Designing a nanobody against a Bacillota protein-tyrosine-phosphatase

Let us begin with an arginine. It sits on a short helix of our target, a protein-tyrosine-phosphatase from Bacillota, and several side chains of our binder, a nanobody, gather around it. Nothing here is measured in a lab: the structures are predicted, and every effect is judged by computation from the modelled interface.

The target, which may be one domain of the full protein: MIKVMFVCHGNICRSPMAEFIMKKLVSDCGLTDEFYIASSATSTEELGNPVYPPARSELAEHSIGCAGKTAVQLRKSDYEKYDYFIGMDTANIRNMNRIF

The starting nanobody: EVQLLESGGGLVQPGGSLRLSCAASGRIFNIVLMAWFRQAPGKERELVSEIVKTGTLSYADSVKGRFTISRDNSKNTLYLQMNSLKPEDTAVYYCNALAKRRGTTYDYWGQGTLVTVSS

Here is the predicted structure of the unmutated complex.
């Protein structure tokens, strides 16, 4: 099983979009059992909030839903749980390095 | 310009069922998805379930297998069938619609309907 964590600043737009797009692609390929896919934030500003409405709208136009997703914080303990950490910009990478 | 009106909330015992309805009116032809959110006291709104224009369904894990979202296009009405209700399902349930016009996303909400699950 390959475990992937997408990371952005708030976890309400870019990283949830990446998470749900990858979940859709993996499902379309029949590989759902081969992947564990999640996303989280490098900040605390949006914790607990649902995905940002323009992001939900874009996902919907590609027949992708994101029910149940709320913003969660990237934790130091996540380092041992995931195989890949994918940032959405260079600031995400710097902030991940500070957490880990 | 999109109006959403929820109904069907109430008091129910654990293990019971309710069916929520959301009637949509106005400029509904640009709606790209409809959804149910819920908000328990002191908590953030949670996206419970959504149905996209193409018919794809999505559910939060906490309700999967117990709740069913559906839509009657002839009546422009969204439904949420809630079975096997638990006390943690107690919340105000909100109907939500997103519309897209010329690249702009418009976010519409109903006033909410209260669901109380209590013995």
């Amino acid at each position: 099983m390959i475990k992937v964590m997408f990371v952005c600043h708030g976890n309400i737009c870019r990283s949830p979009m990446a998470e749900f797009i990858m979940k859709k692609l993996v499902s379309d390929c029949g590989l759902t059992d081969e992947f564990y896919i999640a996303s989280s934030a490098t900040s605390t500003e949006e914790l607990g909030n649902p995905v940002y409405p323009p992001a939900r709208s874009e996902l919907a136009e590609h027949s992708i839903g994101c029910a149940g997703k709320t913003a969660v914080q990237l934790r130091k303990s996540d380092y041992e749980k995931y195989d890949y950490f994918i940032g959405m910009d260079t600031a995400n990478i710097r902030n991940m390095n500070r957490i880990f | 310009e999109v109006q959403l009106l929820e109904s069907g909330g109430g008091l129910v015992q654990p293990g019971g069922s309710l069916r929520l309805s959301c009637a949509a009116s106005g400029r509904i032809f640009n709606i790209v998805l409809m959804a149910w959110f819920r908000q328990a006291p002191g908590k953030e709104r949670e996206l419970v379930s959504e149905i996209v224009k193409t018919g794809t369904l999505s559910y939060a894990d906490s309700v999967k297998g117990r709740f069913t979202i559906s839509r009657d296009n002839s009546k422009n009405t969204l439904y949420l069938q809630m079975n096997s209700l638990k006390p943690e399902d107690t919340a105000v349930y909100y109907c939500n619609a997103l519309a897209k016009r010329r690249g702009t996303t418009y976010d519409y909400w109903g006033q909410g309907t209260l669901v109380t699950v209590s013995s």

Numbering is sequential along each chain and follows no antibody scheme. Our arginine is the target's Arg56, on a helix running from Pro53 to Glu61, with a loop on either side. In the starting model, the nanobody's Glu50 forms a salt bridge with it, Asn96 makes a hydrogen bond to it, and Leu33, Phe37, Leu47 and Leu98 lie against it. CDR3 covers much of the helix, while CDR2 reaches the target loop from Ser63 to Gly68. Each variant makes one change to the parent, meaning the best design so far.

Variant 1. We put glycine in place of Ser58, in the nanobody's CDR2, and predicted affinity is far lower. The serine rests against the target's Gly65 and hydrogen-bonds to the backbone of Ala67. With glycine, no reliable binding arrangement emerges. Losing the hydroxyl and loosening the binder's backbone could both contribute. The starting design remains the parent.

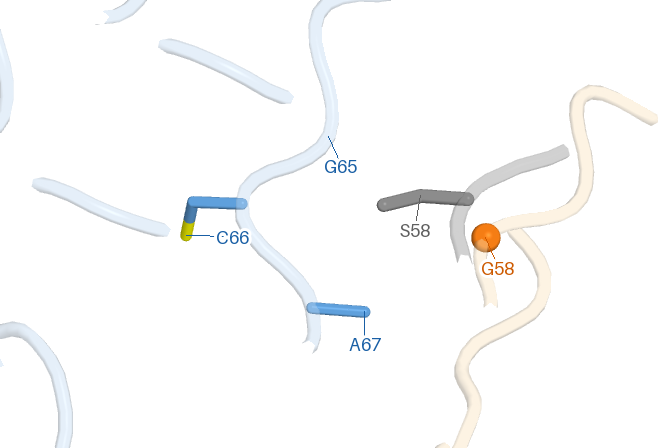
Glycine in place of Ser58, by target Gly65, Cys66 and Ala67; close-ups show the old side chain in gray, the new in orange and target residues in blue. Here and below, any dashes link polar atoms that lie close in one sampled model; the discussion ignores those that don't recur across predictions.

Variant 2. With aspartate in place of Thr54, also in CDR2, the modelled interface improves. Both residues hydrogen-bond to the target's Ser63, but a charged carboxylate may be the stronger partner for it. Elsewhere, the binder's Ser58 gains a hydrogen bond to the backbone of target Cys66, while its Val32 and Leu33 lose contact with target Ser57 and Ala60, respectively. This variant becomes the parent.

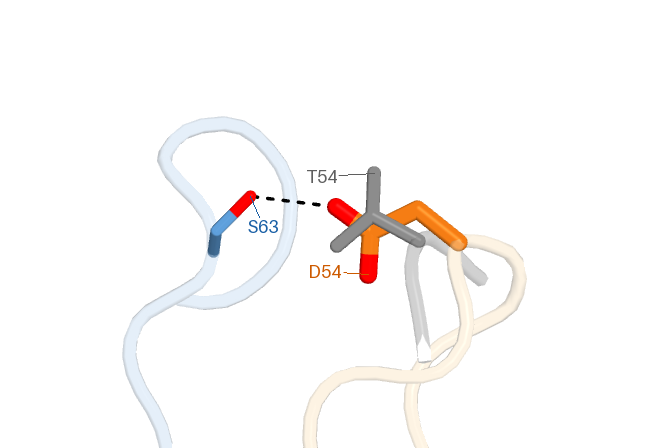
Aspartate in place of Thr54, with target Ser63.

Variant 3. Leucine in place of Val52, in CDR2, is predicted to stabilize the complex. Valine lies against the target's Ala60 only, whereas leucine, a carbon longer, also reaches Ser63 and Ile64. It probably fills more of the corner where the helix turns into the loop. The binder's Ser58 gives up its recently gained bond to Cyst66's backbone, evidently an affordable loss. We carry Leu52 forward alongside Asp54.

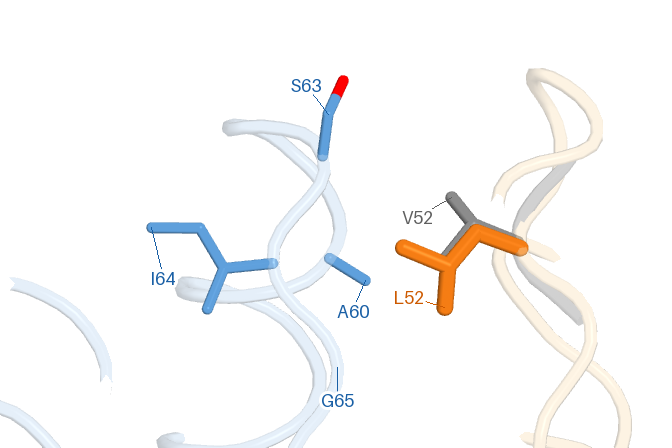
Leucine in place of Val52, with target Ala60, Ser63, Ile64 and Gly65.

Variant 4. Phenylalanine in place of Leu33, in CDR1, scores far below the parent. The ring keeps leucine's contact with the target's Arg56 and adds Ser57, and the binder's Lys100 gains a hydrogen bond to that serine. But CDR3 pays: Leu98 comes away from target Pro53 and Arg56, and Thr105 from Pro53. The likely reading is that the ring crowds its neighbours off the helix. We keep the leucine.

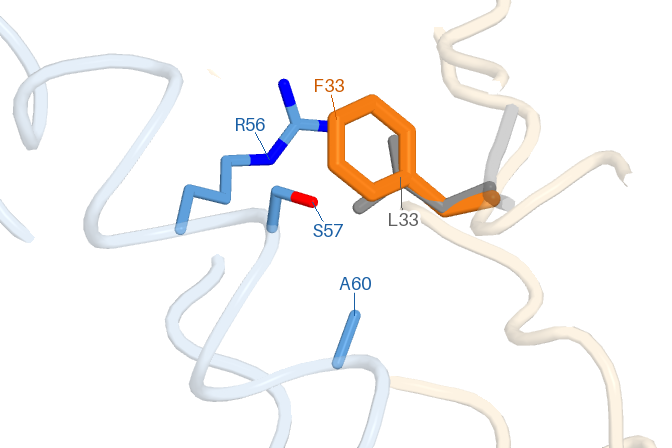
Phenylalanine in place of Leu33, with target Arg56, Ser57 and Ala60.

Variant 5. Arginine in place of Lys100, in CDR3, leaves predicted affinity about the same. Lysine forms salt bridges with the target's Glu58 and Glu61. Arginine keeps the first and still lies along Glu61, though without the bridge, and the binder's Thr105 picks up a contact with target Ser57. Either positive side chain seems to suit this acidic stretch. The parent keeps lysine.

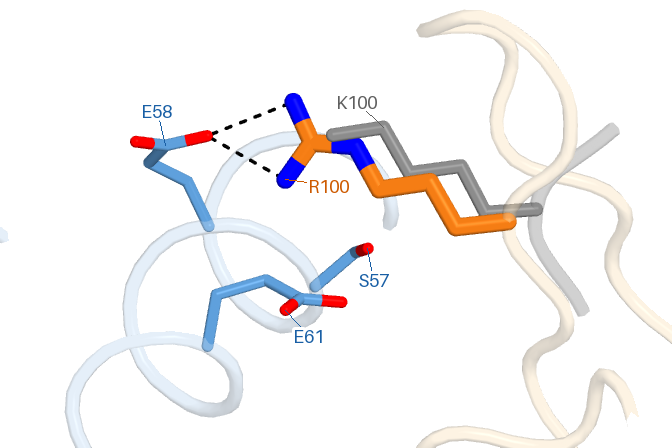
Arginine in place of Lys100, with target Ser57, Glu58 and Glu61.

Variant 6. Alanine in place of Leu33, in CDR1, scores above the parent. Leucine presses against the target's Arg56, while alanine only grazes Arg56 and Ala60, and the binder's Leu98 loses its contact with target Pro53. So the contacts alone do not explain the gain. Together with the phenylalanine result, it suggests that space is tight here and a small residue lets the surfaces settle. Ala33 joins Leu52 and Asp54 in the parent.

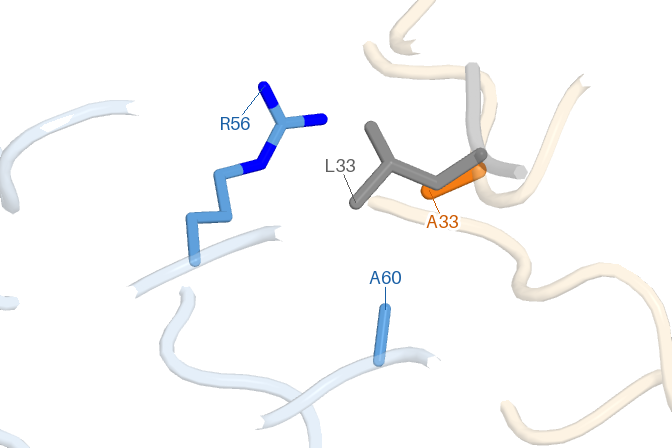
Alanine in place of Leu33, with target Arg56 and Ala60.

Variant 7. With aspartate in place of Ala33, the modelled interface deteriorates sharply. Alanine sits lightly by the target's Arg56 and Ala60, and you might expect an acid to pair with that arginine. Yet the complex cannot be modelled with confidence. Perhaps a carboxylate is too costly to bury in this cramped spot, where the binder's Glu50 already serves the arginine. Alanine stays.

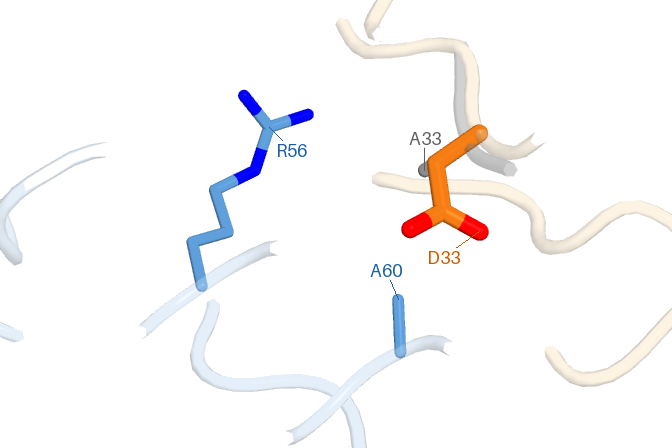
Aspartate in place of Ala33, with the variant laid onto the earlier design's pose, beside target Arg56 and Ala60.

Variant 8. Tyrosine in place of Leu98, in CDR3, is expected to hurt badly. Leucine lies against the target's Arg56 and Ser57, on the face of the helix. The tyrosine variant finds no convincing placement, so we have no new contacts to inspect. A long, rigid ring with a polar tip may not fit leucine's space. The parent is unchanged.

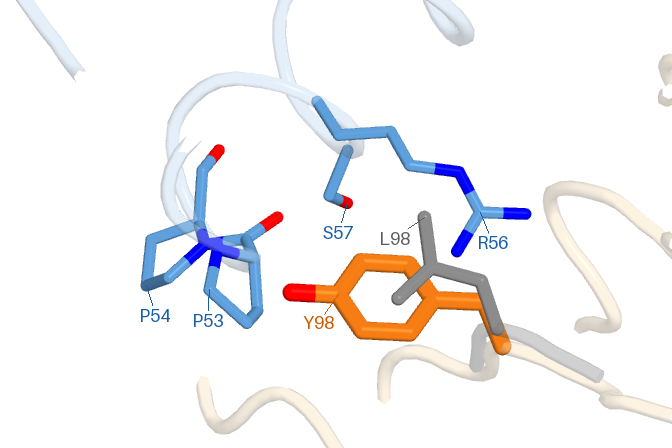
Tyrosine in place of Leu98, with target Pro53, Pro54, Arg56 and Ser57.

Variant 9. Phenylalanine in place of Tyr59, in CDR2, scores level with the parent. Either residue just brushes the target's Ala67. The change removes only a hydroxyl, which apparently contributes little at this edge of the interface. We stay with tyrosine.

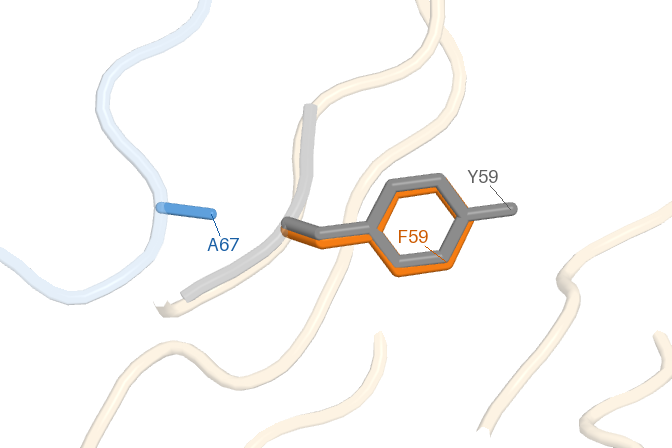
Phenylalanine in place of Tyr59, with target Ala67.

Variant 10. When we try asparagine in place of Leu52, in CDR2, predicted affinity is lower. Asparagine trades leucine's packing against the target's Ala60, Ser63 and Ile64 for a hydrogen bond to the Ala60 backbone. The binder's Thr56 gains contact with Ser63, but its Glu50 loses a hydrogen bond to the backbone of target Cys66. As the step up from valine suggested, this corner seems to reward nonpolar filling, and the new bond does not compensate. Leucine is retained.

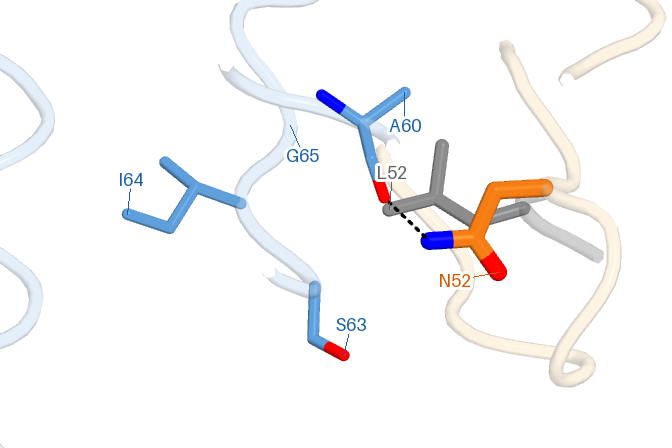
Asparagine in place of Leu52, with target Ala60, Ser63, Ile64 and Gly65.

Variant 11. Valine in place of Asp54, in CDR2, is predicted to destabilize the complex. Aspartate hydrogen-bonds to the target's Ser63, as threonine did before it. Valine has roughly threonine's shape but no polar atom in its side chain, and it makes only glancing contact. That points to the hydrogen bond as this position's contribution. Aspartate stays.

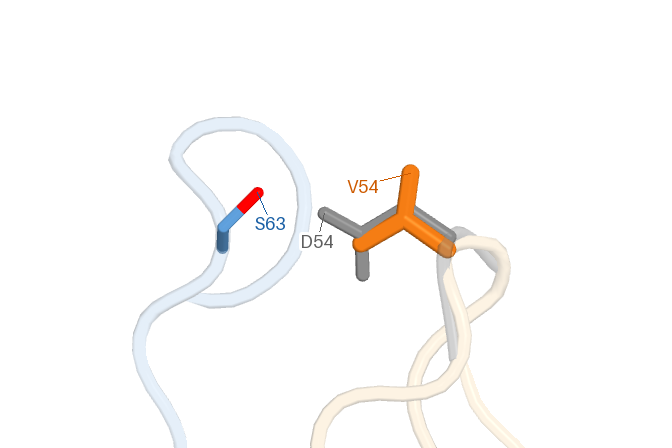
Valine in place of Asp54, with target Ser63.

Variant 12. Glutamate in place of Ser58, in the binder's CDR2, scores below the parent. It still rests against the target's Gly65, but serine's hydrogen bond to the Ala67 backbone is gone. Being polar is apparently not enough: a short hydroxyl can meet that backbone at close range, where a longer, charged side chain probably overshoots. We keep serine.

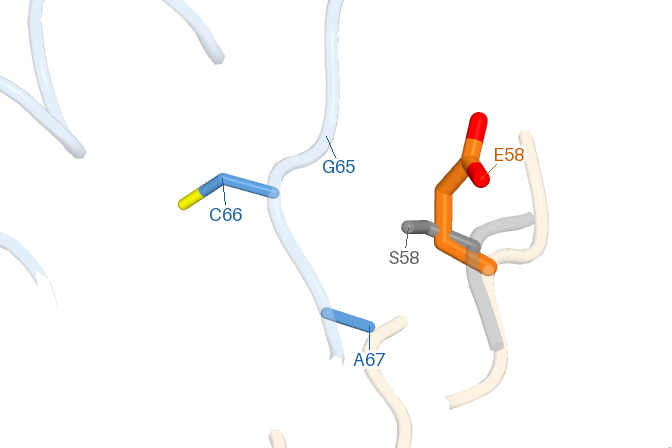
Glutamate in place of Ser58, with target Gly65, Cys66 and Ala67.

Variant 13. With phenylalanine in place of Leu98, in CDR3, predicted affinity is much lower. Where leucine sits against the target's Arg56 and Ser57, phenylalanine yields no trustworthy complex. Tyrosine's hydroxyl is therefore unlikely to be the whole problem in variant 8, and the ring itself seems a poor fit. Leucine remains.

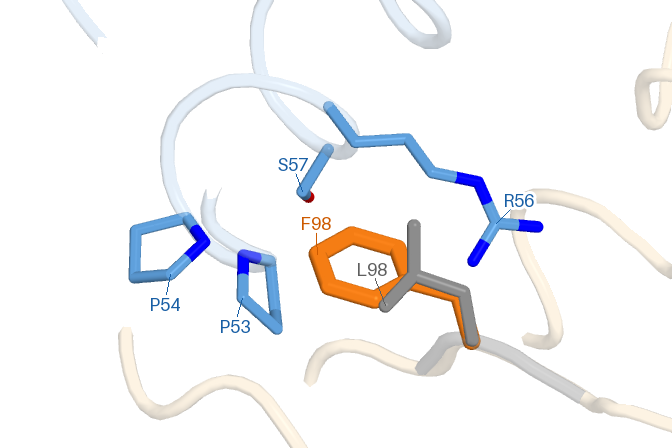
Phenylalanine in place of Leu98, with the variant laid onto the earlier design's pose, beside target Pro53, Pro54, Arg56 and Ser57.

Variant 14. Glycine in place of Leu98 is predicted to destabilize the complex severely. It removes the side chain that meets the target's Arg56 and Ser57, and again the binder's position is left uncertain. So avoiding bulk is not sufficient. The site appears to need filling, and glycine may also make CDR3 too flexible. The parent stands.

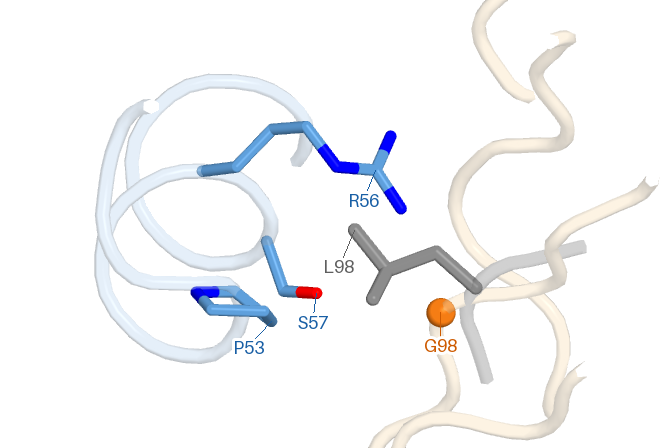
Glycine in place of Leu98, with target Pro53, Arg56 and Ser57.

Variant 15. Tyrosine in place of Asp107, in CDR3, is expected neither to help nor to hurt. Aspartate touches the target's Pro53. Tyrosine keeps that contact, reaches Arg56 and hydrogen-bonds to it, while the binder's framework Phe37 loses its own contact with Arg56. The gain and loss may simply cancel around an arginine that is already well surrounded. We do not carry the change forward.

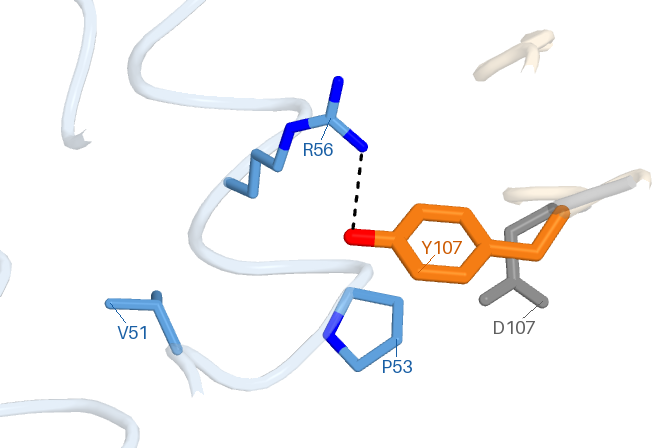
Tyrosine in place of Asp107, with target Val51, Pro53 and Arg56.

Variant 16. With leucine in place of Tyr59, in CDR2, the modelled interface is essentially unchanged. Leucine skims the target's Ala67 just as tyrosine does. Neither the hydroxyl nor the aromatic ring seems to matter for so light a contact. Tyrosine stays.

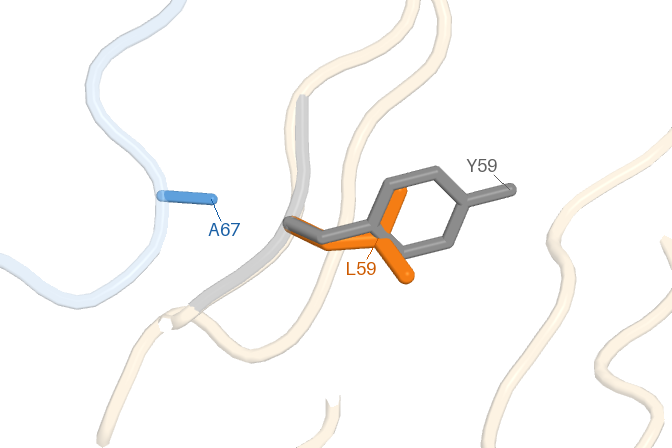
Leucine in place of Tyr59, with target Ala67.

Variant 17. Tryptophan in place of Ser58, in CDR2, is expected to hurt a great deal. Serine fits against the target's Gly65 and bonds to the Ala67 backbone, whereas tryptophan gives no dependable model of the complex. There is probably too little room for an indole against this loop. Taken with glycine and glutamate, the result argues for both small size and a hydroxyl. Serine is retained.

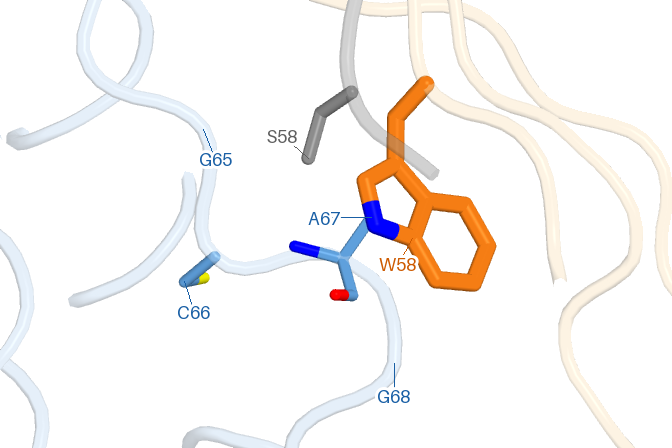
Tryptophan in place of Ser58, with target Gly65, Cys66, Ala67 and Gly68.

Variant 18. Glutamate in place of Leu98, in CDR3, scores far below the parent. The contacts look attractive: glutamate lies against the target's Pro53 and Arg56 and forms a salt bridge with the arginine, though it loses leucine's contact with Ser57. Plausibly, burying another acid near the binder's Glu50 costs more than the bridge returns. With the two rings and glycine, this suggests a need for a medium-sized, nonpolar side chain. We keep leucine.

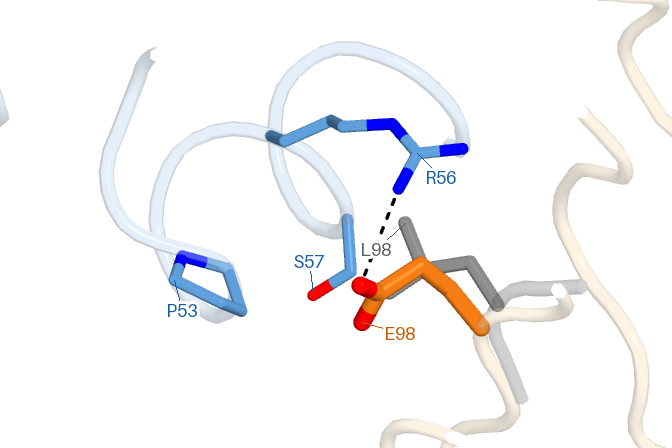
Glutamate in place of Leu98, with target Pro53, Arg56 and Ser57.

The best design overall is variant 6, which carries alanine in place of Leu33, leucine in place of Val52 and aspartate in place of Thr54. Its predicted affinity is far higher than that of the start, and its interface is modelled with confidence.

Its sequence: EVQLLESGGGLVQPGGSLRLSCAASGRIFNIVAMAWFRQAPGKERELVSEILKDGTLSYADSVKGRFTISRDNSKNTLYLQMNSLKPEDTAVYYCNALAKRRGTTYDYWGQGTLVTVSS

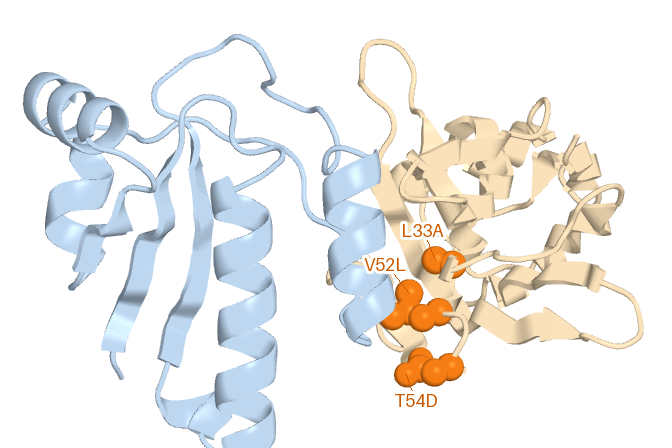
The whole final complex, with the target in pale blue, the binder in pale orange and the side chains that differ from the start as orange spheres.

So what does this target want? At its Arg56, the predictions favor a salt bridge from the binder's Glu50 and a hydrogen bond from Asn96, with Phe37 alongside, although none of these three is varied here. Next to them, they favor leucine at binder position 98 and a small, nonpolar alanine at 33. Farther along the helix, either lysine or arginine at 100 suits the target's Glu58 and Glu61.

Along the following loop, the predictions favor leucine at binder position 52 to fill the corner by target Ala60 and Ile64, aspartate at 54 to bond with target Ser63, and serine at 58 to meet the Ala67 backbone. The binder's framework Leu47, also untested, adds a backbone hydrogen bond to target Gly68. Binder positions 59 and 107 tolerate the changes tried.

What the predictions disfavor on the binder is an aromatic ring or an acid at 33, 58 or 98, glycine at 58 or 98, a polar amide at 52 and a nonpolar side chain at 54. Around the target's arginine especially, they favor a side chain that fits over one that merely adds contacts.